Researcher: How does a helical binder hold on to a surface made largely of loops, small polar side chains and exposed backbone? Any polar group it covers gives up water and needs a partner in return. The target is a PrcB family protease complex subunit from Flavobacteriaceae.

Its sequence is: MKNLIYLVLSLFVLTACSNDDNDVIANDVQFTTVGKNTLHGGENIPQSNFVFNNETDWNNFLIQVNAINDVSGTFNETEIDFTAFTVIAVVDEVKTSGSQISIINVMENTNNIQIAKELTIYSTTVISQPFHIIKIPKTNKPIIFN

The starting design, an 84-residue minibinder, is: QDFKEQIEELIEEIEEEDDDDEEYQELLAFLKKLLKDFEKVEAEKEESDEDSEEELEEEEEFLEGQFKYYKKRFKKLMKKKESQ

The two are predicted to dock like this:
Amino acid sequence: MKNLIYLVLSLFVLTACSNDDNDVIANDVQFTTVGKNTLHGGENIPQSNFVFNNETDWNNFLIQVNAINDVSGTFNETEIDFTAFTVIAVVDEVKTSGSQISIINVMENTNNIQIAKELTIYSTTVISQPFHIIKIPKTNKPIIFN
Amino acid sequence: QDFKEQIEELIEEIEEEDDDDEEYQELLAFLKKLLKDFEKVEAEKEESDEDSEEELEEEEEFLEGQFKYYKKRFKKLMKKKESQ
């Protein structure tokens, strides 16, 4: 029945943001934003996804993002306890307009962790290279970026 | 003080500095583009329906974040050049 499916889909669009059930239930991973902003675009960082499980790789990344502007100066924190946390960074490509990238969901499965992200492009003309950096509880599972 | 006025004041402050400084000229070009974007978003908000106002506010917040970011960069550059 099309109307019944539409009502169920409406409810699933409300709960689908079905990530809403994931946000409330044990399959969701709570995450904290470490930093969310834009790079200058000349730092020579390509579109990339990063997983940091140690201080050395994290500090080397901070050196890269700080090549032009004091980018990490806008972060909520820069010293991370890697015995308790894993850091995940999504860095998009350079845009010719204002933009934002958001990690919208972190879902833990039996054999992996899946990251969902969303890009928003604004009509403004400033150049941007958007990023979102989060921390989650320490994990050895493979990270899959969707 | 609104962000548009703050951008204009910062542009004037940078224009009083060394015209040949490449770092200041890069900041100036960015801030002038940022000012145009603020003016565009403000004009669109005056004409907008309630439905589009939320998106324009998100764009404005993005522009404000960009301004704060480059203002901090300018202050750091000034301190660096004064210590030389």

Modeller: Every structure and every change in binding here is a prediction, with no measurement behind it. The binder's second helix lies against the target loop from Y122 to V126. Its third helix touches that loop too and runs on to the target's N69 to T74 stretch. Each round edits the template, meaning the best design so far.

Researcher: What does K72N, in the third helix, do?

Modeller: Computed binding goes down. In the template, binder K72 forms a salt bridge with target D70 and a hydrogen bond to the backbone of target G73. Asparagine is shorter and uncharged, so losing those links is a plausible cause, but the variant's placement is too uncertain to tell.

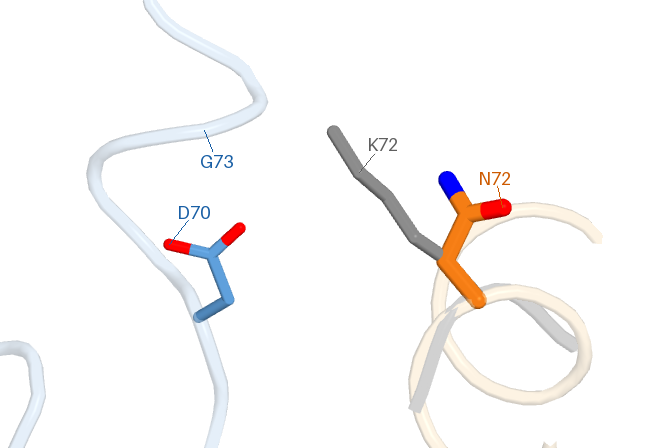
K72N overlaid on the template's pose near target D70 and G73, with the old side chain gray, the new one orange and target residues blue. These views use one predicted model apiece and draw its polar contacts as dashes; some don't hold up in repeat predictions, and the text doesn't count them.

Researcher: And F62M, on the same helix?

Modeller: Computed binding holds about level, so the template stays. Binder F62 rests on target G98, Y122 and V126. Methionine keeps G98 and V126 and exchanges Y122 for T38, while binder Q66 gains a hydrogen bond to target T38 and binder E26 and E59 lose theirs. A flexible nonpolar chain seems able to stand in for the ring.

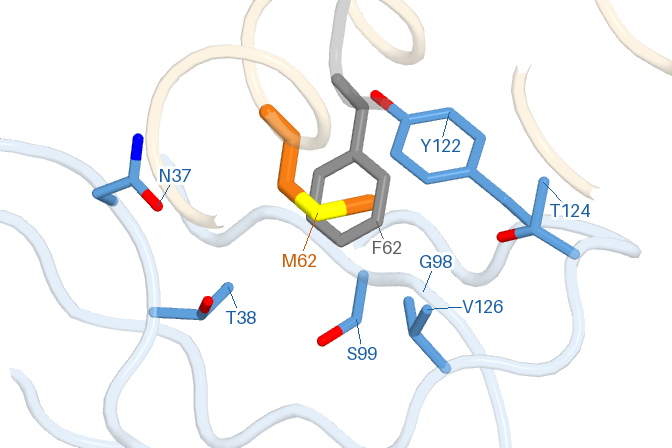
F62M among target T38, G98, Y122 and V126.

Researcher: What about D37N with K40E, in the second helix?

Modeller: The pair lowers computed binding, and no reliable placement emerges. In the template, binder D37 accepts hydrogen bonds from target T125 and the V126 backbone, and binder K40 donates one to the target's S123 backbone. Asparagine is a weaker acceptor than aspartate, and glutamate cannot donate as lysine does, so either edit could be responsible.

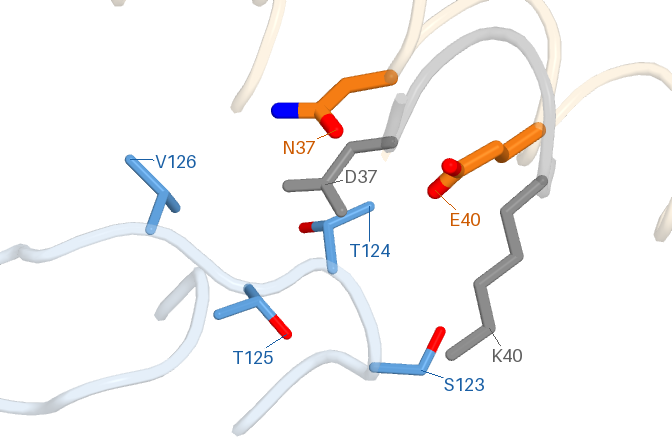
D37N and K40E beside target S123 to V126.

Researcher: How do L34I and F62Y fare together?

Modeller: Computed binding is essentially unchanged, and neither is kept. Binder I34 only grazes target V126, where leucine sat against it. Binder Y62 gains a hydrogen bond to the target's S99 backbone but leaves V126, as do binder K33 and D37. The new bond may offset the looser hold on that valine.

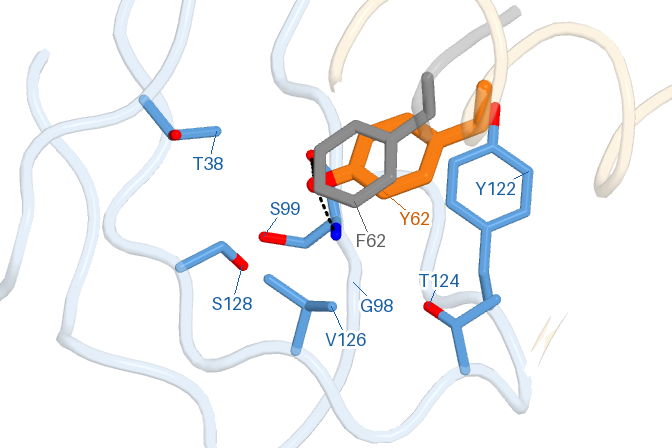
F62Y near target G98, S99, Y122 and V126.

Researcher: Then L34W with L63I?

Modeller: Down goes computed binding, with the variant's position left in doubt. The binder's original L34 and L63 lie against target V126 and T124, respectively. Tryptophan might crowd the loop, and isoleucine branches close to the backbone, which suits a helix less well than leucine does. Their effects cannot be separated.

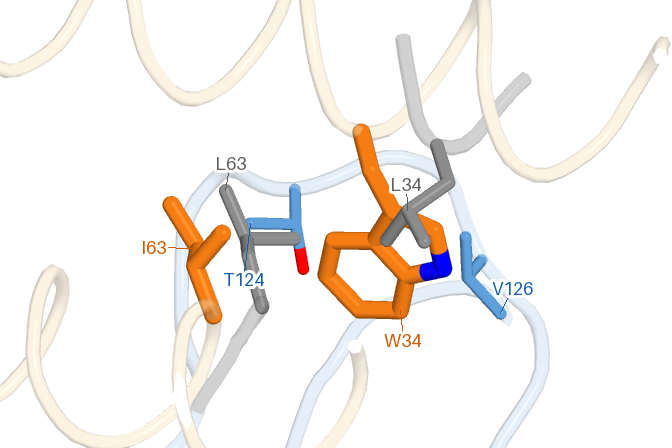
L34W and L63I with target T124 and V126.

Researcher: What happens with E26S and E58W?

Modeller: Computed binding drops, and the complex cannot be modelled with confidence. Binder E26 hydrogen-bonds to target H40 in the template, a reach serine may lack. That bond also disappears with F62M at no evident cost, so it is an incomplete explanation. Binder E58 only brushes target Y122, and nothing shows that a large ring finds a seat there.

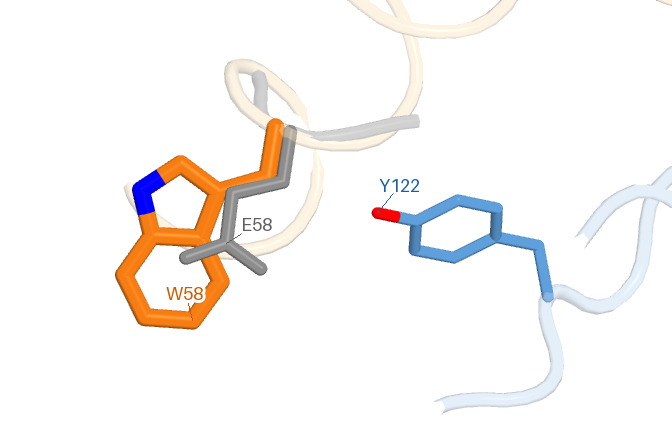
E58W overlaid on the template's pose beside target Y122.

Researcher: And D37M with K76R?

Modeller: This also sends computed binding down, without a trustworthy structure. Methionine cannot reproduce the hydrogen bonds from binder D37 to the target loop. Arginine keeps the charge that binder K76 uses in its salt bridge with target D70. Chemistry makes D37M the likelier cause, though it is not tested alone.

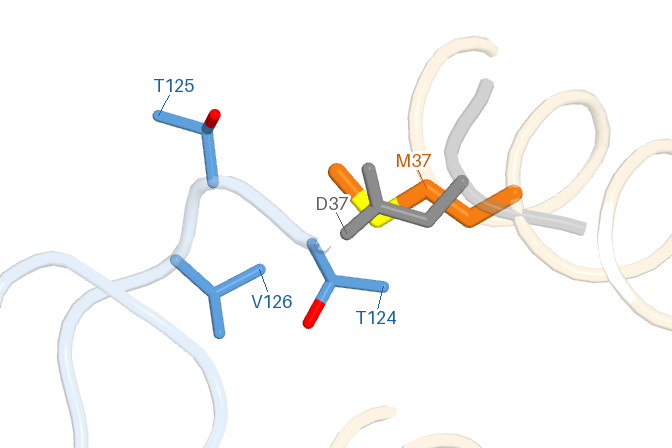
D37M next to target T124, T125 and V126.

Researcher: What comes of E26Y and Y70L?

Modeller: Computed binding falls, and again the binder has no dependable placement. The edits remove the carboxylate that binder E26 offers target H40 and the ring of binder Y70, which sits at the fringe of target H40 and N69. Those modest contacts do little to explain the result.

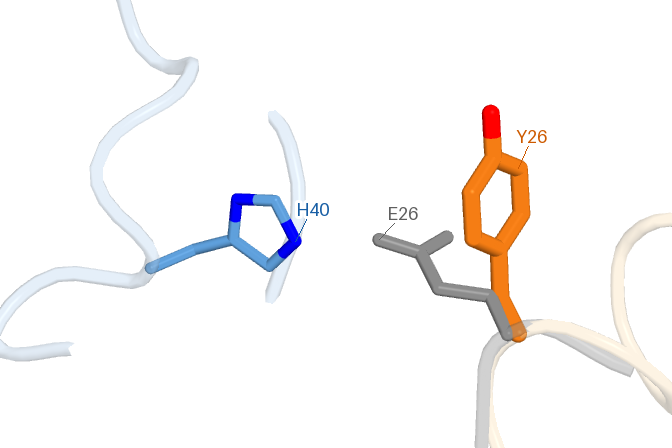
E26Y overlaid on the template's pose near target H40.

Researcher: How about E42A with Y69N?

Modeller: Computed binding goes up sharply, and this becomes the template. Binder Y69 lay on the target's N69, V71 and T74, whereas the asparagine replacing it hydrogen-bonds to target N37. Binder Q66 now meets target T38 and bonds to the I127 backbone, and binder E58 settles on target Y122, although binder K40 and E59 each lose a bond to target S123.

A small amide may let the third helix sit better against the target strand carrying N37 and T38. Binder position 42 has no lasting contact before or after, which points toward Y69N, but alanine could help by stabilizing its helix.

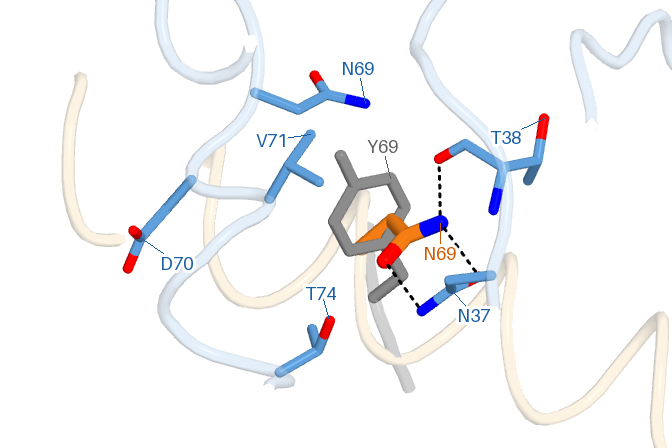
Y69N among target N37, T38, N69, V71 and T74.

Researcher: What does K72N do on this template?

Modeller: This time computed binding rises, and the edit is carried forward. Binder K72 now lies against target D70, G73 and T74 without its earlier salt bridge, and asparagine touches them only lightly. Presumably a long charged chain is worth holding there only while it has a good partner. The same edit can have opposite effects as its surroundings change.

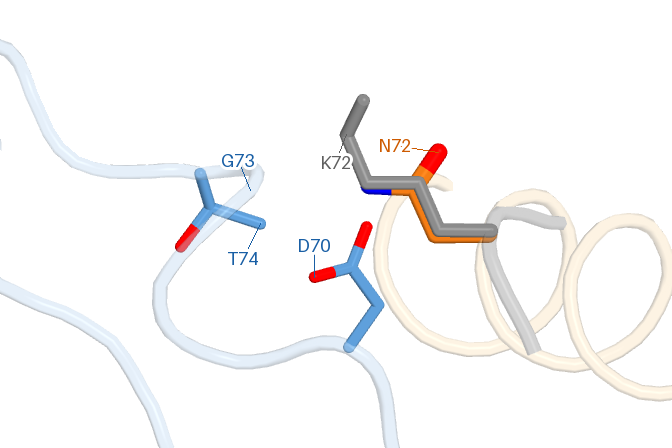
K72N near target D70, G73 and T74.

Researcher: What about D37Y with E59F?

Modeller: Computed binding goes down steeply. Binder Y37 keeps a hydrogen bond to the target's T125 backbone but loses aspartate's bonds to the T125 side chain and V126 backbone. Binder F59 lies on target Y122 and T124 but cannot bond to S123 as glutamate did. Together the rings probably cover polar groups without replacing their partners.

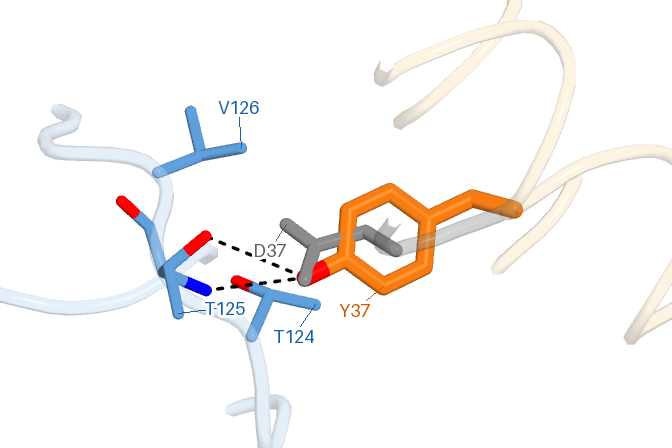
D37Y against target T124, T125 and V126.

Researcher: And N69T with K76M?

Modeller: They bring a large fall in computed binding. Binder position 69 gives up its hydrogen bond to target N37, and the threonine rests on the target's own N69. Binder K76 was donating to the backbone of target N66 and I68, while methionine merely lies against target D70. Binder Q66 also loses target I127. New bonds elsewhere apparently fail to compensate, and either edit could dominate.

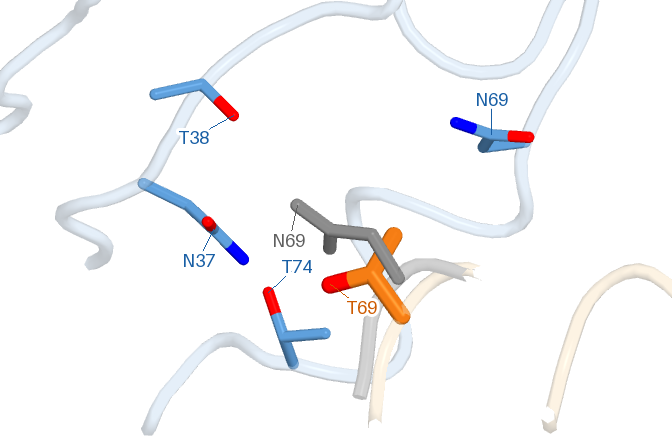
N69T with target N37, T38, N69 and T74.

Researcher: How do E58N and L63Y compare?

Modeller: Computed binding hardly moves, and the template stands. Binder N58 bonds to target Y122 through its backbone in place of glutamate's packing, and binder Y63 rests on target T124 as leucine did. Binder D37 loses its bonds to target T125 while binder K33 gains one, suggesting that this part of the loop can swap partners.

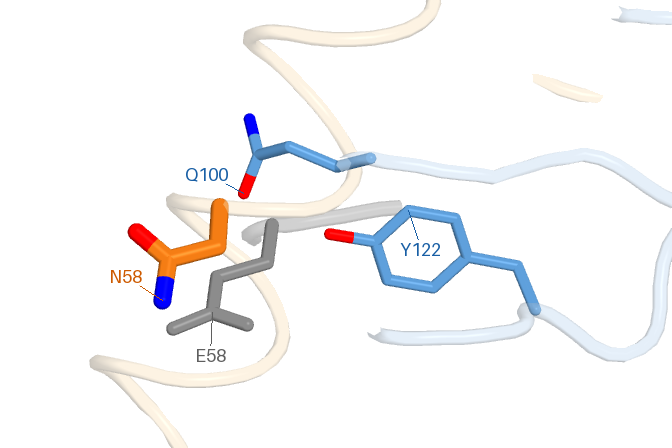
E58N beside target Q100 and Y122.

Researcher: What does R73E do alone?

Modeller: It takes computed binding down. Binder R73 lies along target I68 and N69 and donates a hydrogen bond to the I68 backbone. Glutamate retains only the N69 contact. It cannot donate to a carbonyl, and it brings negative charge near target D70, so both changes probably count against it.

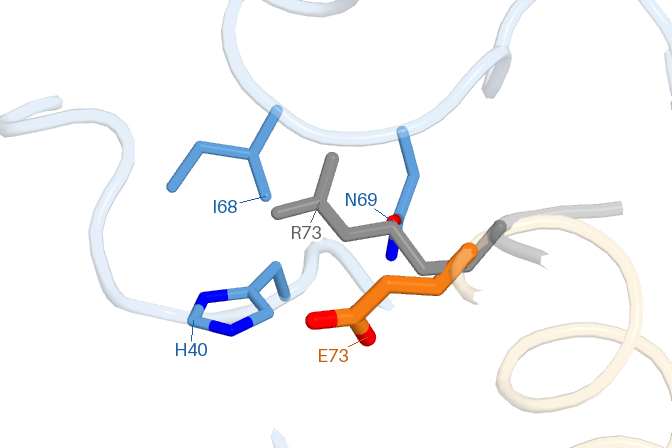
R73E near target H40, I68 and N69.

Researcher: And E58L with Y70H?

Modeller: Computed binding declines. Binder L58 sits on target Y122 just as glutamate did, and binder position 70 shifts from skimming target V126 and I127 to skimming H40 and N69. No hydrogen bond is seen to break, so the contacts leave the decline unexplained.

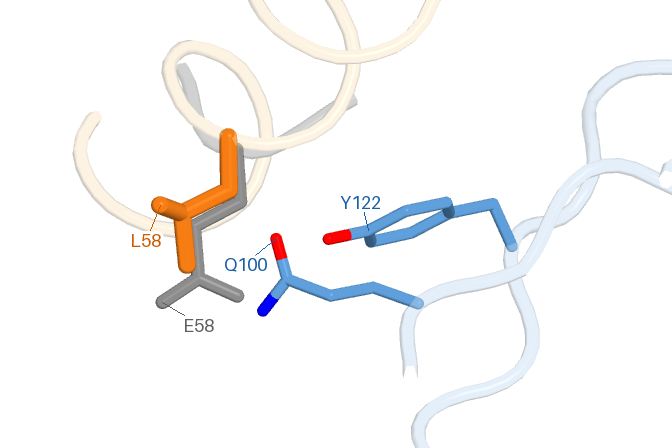
E58L next to target Q100 and Y122.

Researcher: What happens when L34F accompanies F62Y?

Modeller: Computed binding drops a long way. Binder F34 scarcely reaches target V126, which leucine contacted. Binder Y62 again bonds to the target's S99 backbone, but gives up V126 and S128. Binder E58 leaves target Y122, and binder Q66 loses its bond to target I127. Since F62Y was earlier part of a neutral pair, the cost may come from L34F or from a template less able to accommodate the hydroxyl.

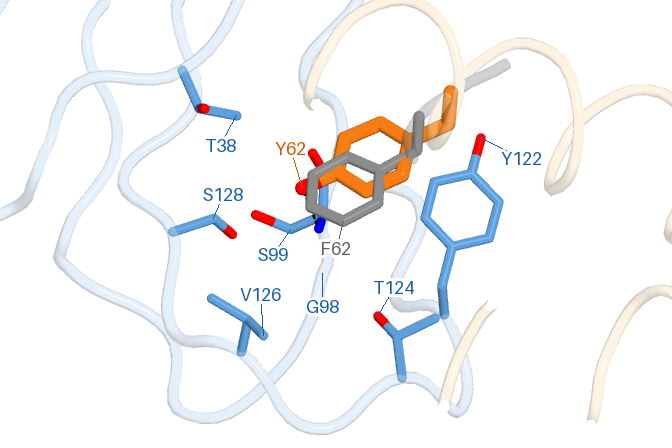
F62Y among target G98, S99, Y122, V126 and S128.

Researcher: What about K33F with K68M?

Modeller: Computed binding is far lower. Binder K33 lay along target T125 and V126, and phenylalanine makes only glancing contact with them. Binder position 68 stays at the margin of target T74, while binder E58 and Q66 lose packing on target Y122 and T38. A rigid ring may follow the loop less well than lysine, though both edits also remove positive charge facing an acidic target.

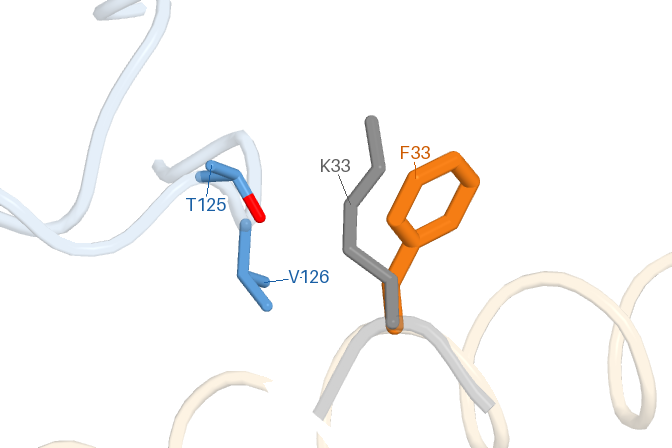
K33F beside target T125 and V126.

Researcher: And K40R with E61D?

Modeller: Computed binding goes up, and both edits enter the template. Binder K40 had no persistent contact, whereas arginine hydrogen-bonds to target T124. Binder E59 gains a bond to the target's T124 backbone, and binder K33 takes over bonding to target T125 from binder D37, while binder L34 leaves target V126. Arginine's reach and broad donor group are a plausible cause. Binder position 61 stays clear of the target, but an indirect effect remains possible.

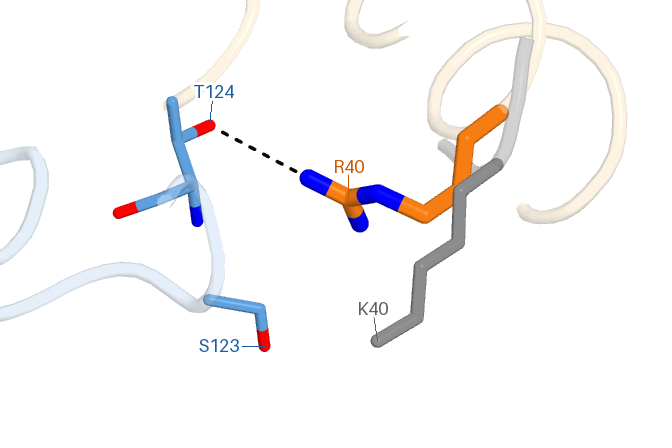
K40R near target S123 and T124.

Researcher: Which design is best overall?

Modeller: The one carrying K40R, E42A, E61D, Y69N and K72N. Its computed binding is far above the start's, and its interface is modelled with confidence.

Its sequence is: QDFKEQIEELIEEIEEEDDDDEEYQELLAFLKKLLKDFERVAAEKEESDEDSEEELEEEEDFLEGQFKNYKNRFKKLMKKKESQ

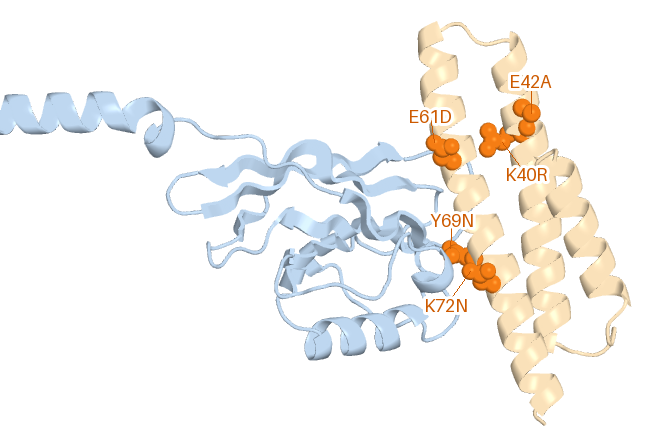
The final complex, with the target pale blue, the binder pale orange and the side chains that differ from the start as orange spheres.

Researcher: So what does this target want from a binder?

Modeller: The predictions favor a nonpolar anchor surrounded by well-placed polar groups. Binder F62 is that anchor, lying on target T38, G98, Y122, T124 and V126, and methionine is tolerated there in the starting design. Along the target's Y122 to V126 loop, they favor long donors at binder 33 and 40, aspartate at 37, and glutamate at 58 and 59, with some latitude at 58.

Farther along the third helix, they favor amides at binder 66 and 69 for target T38 and N37, and asparagine at 72 once lysine has no salt bridge to make. Positively charged donors suit binder 73 and 76, facing the target's N66 to D70 stretch.

They disfavor negative charge at binder 73, loss of the donor at 76, and aromatic rings at 33, 34, 37 or 59. Most of that evidence comes from paired edits, so the broader pattern is the safer guide: avoid trading this site's polar partners for hydrophobic bulk.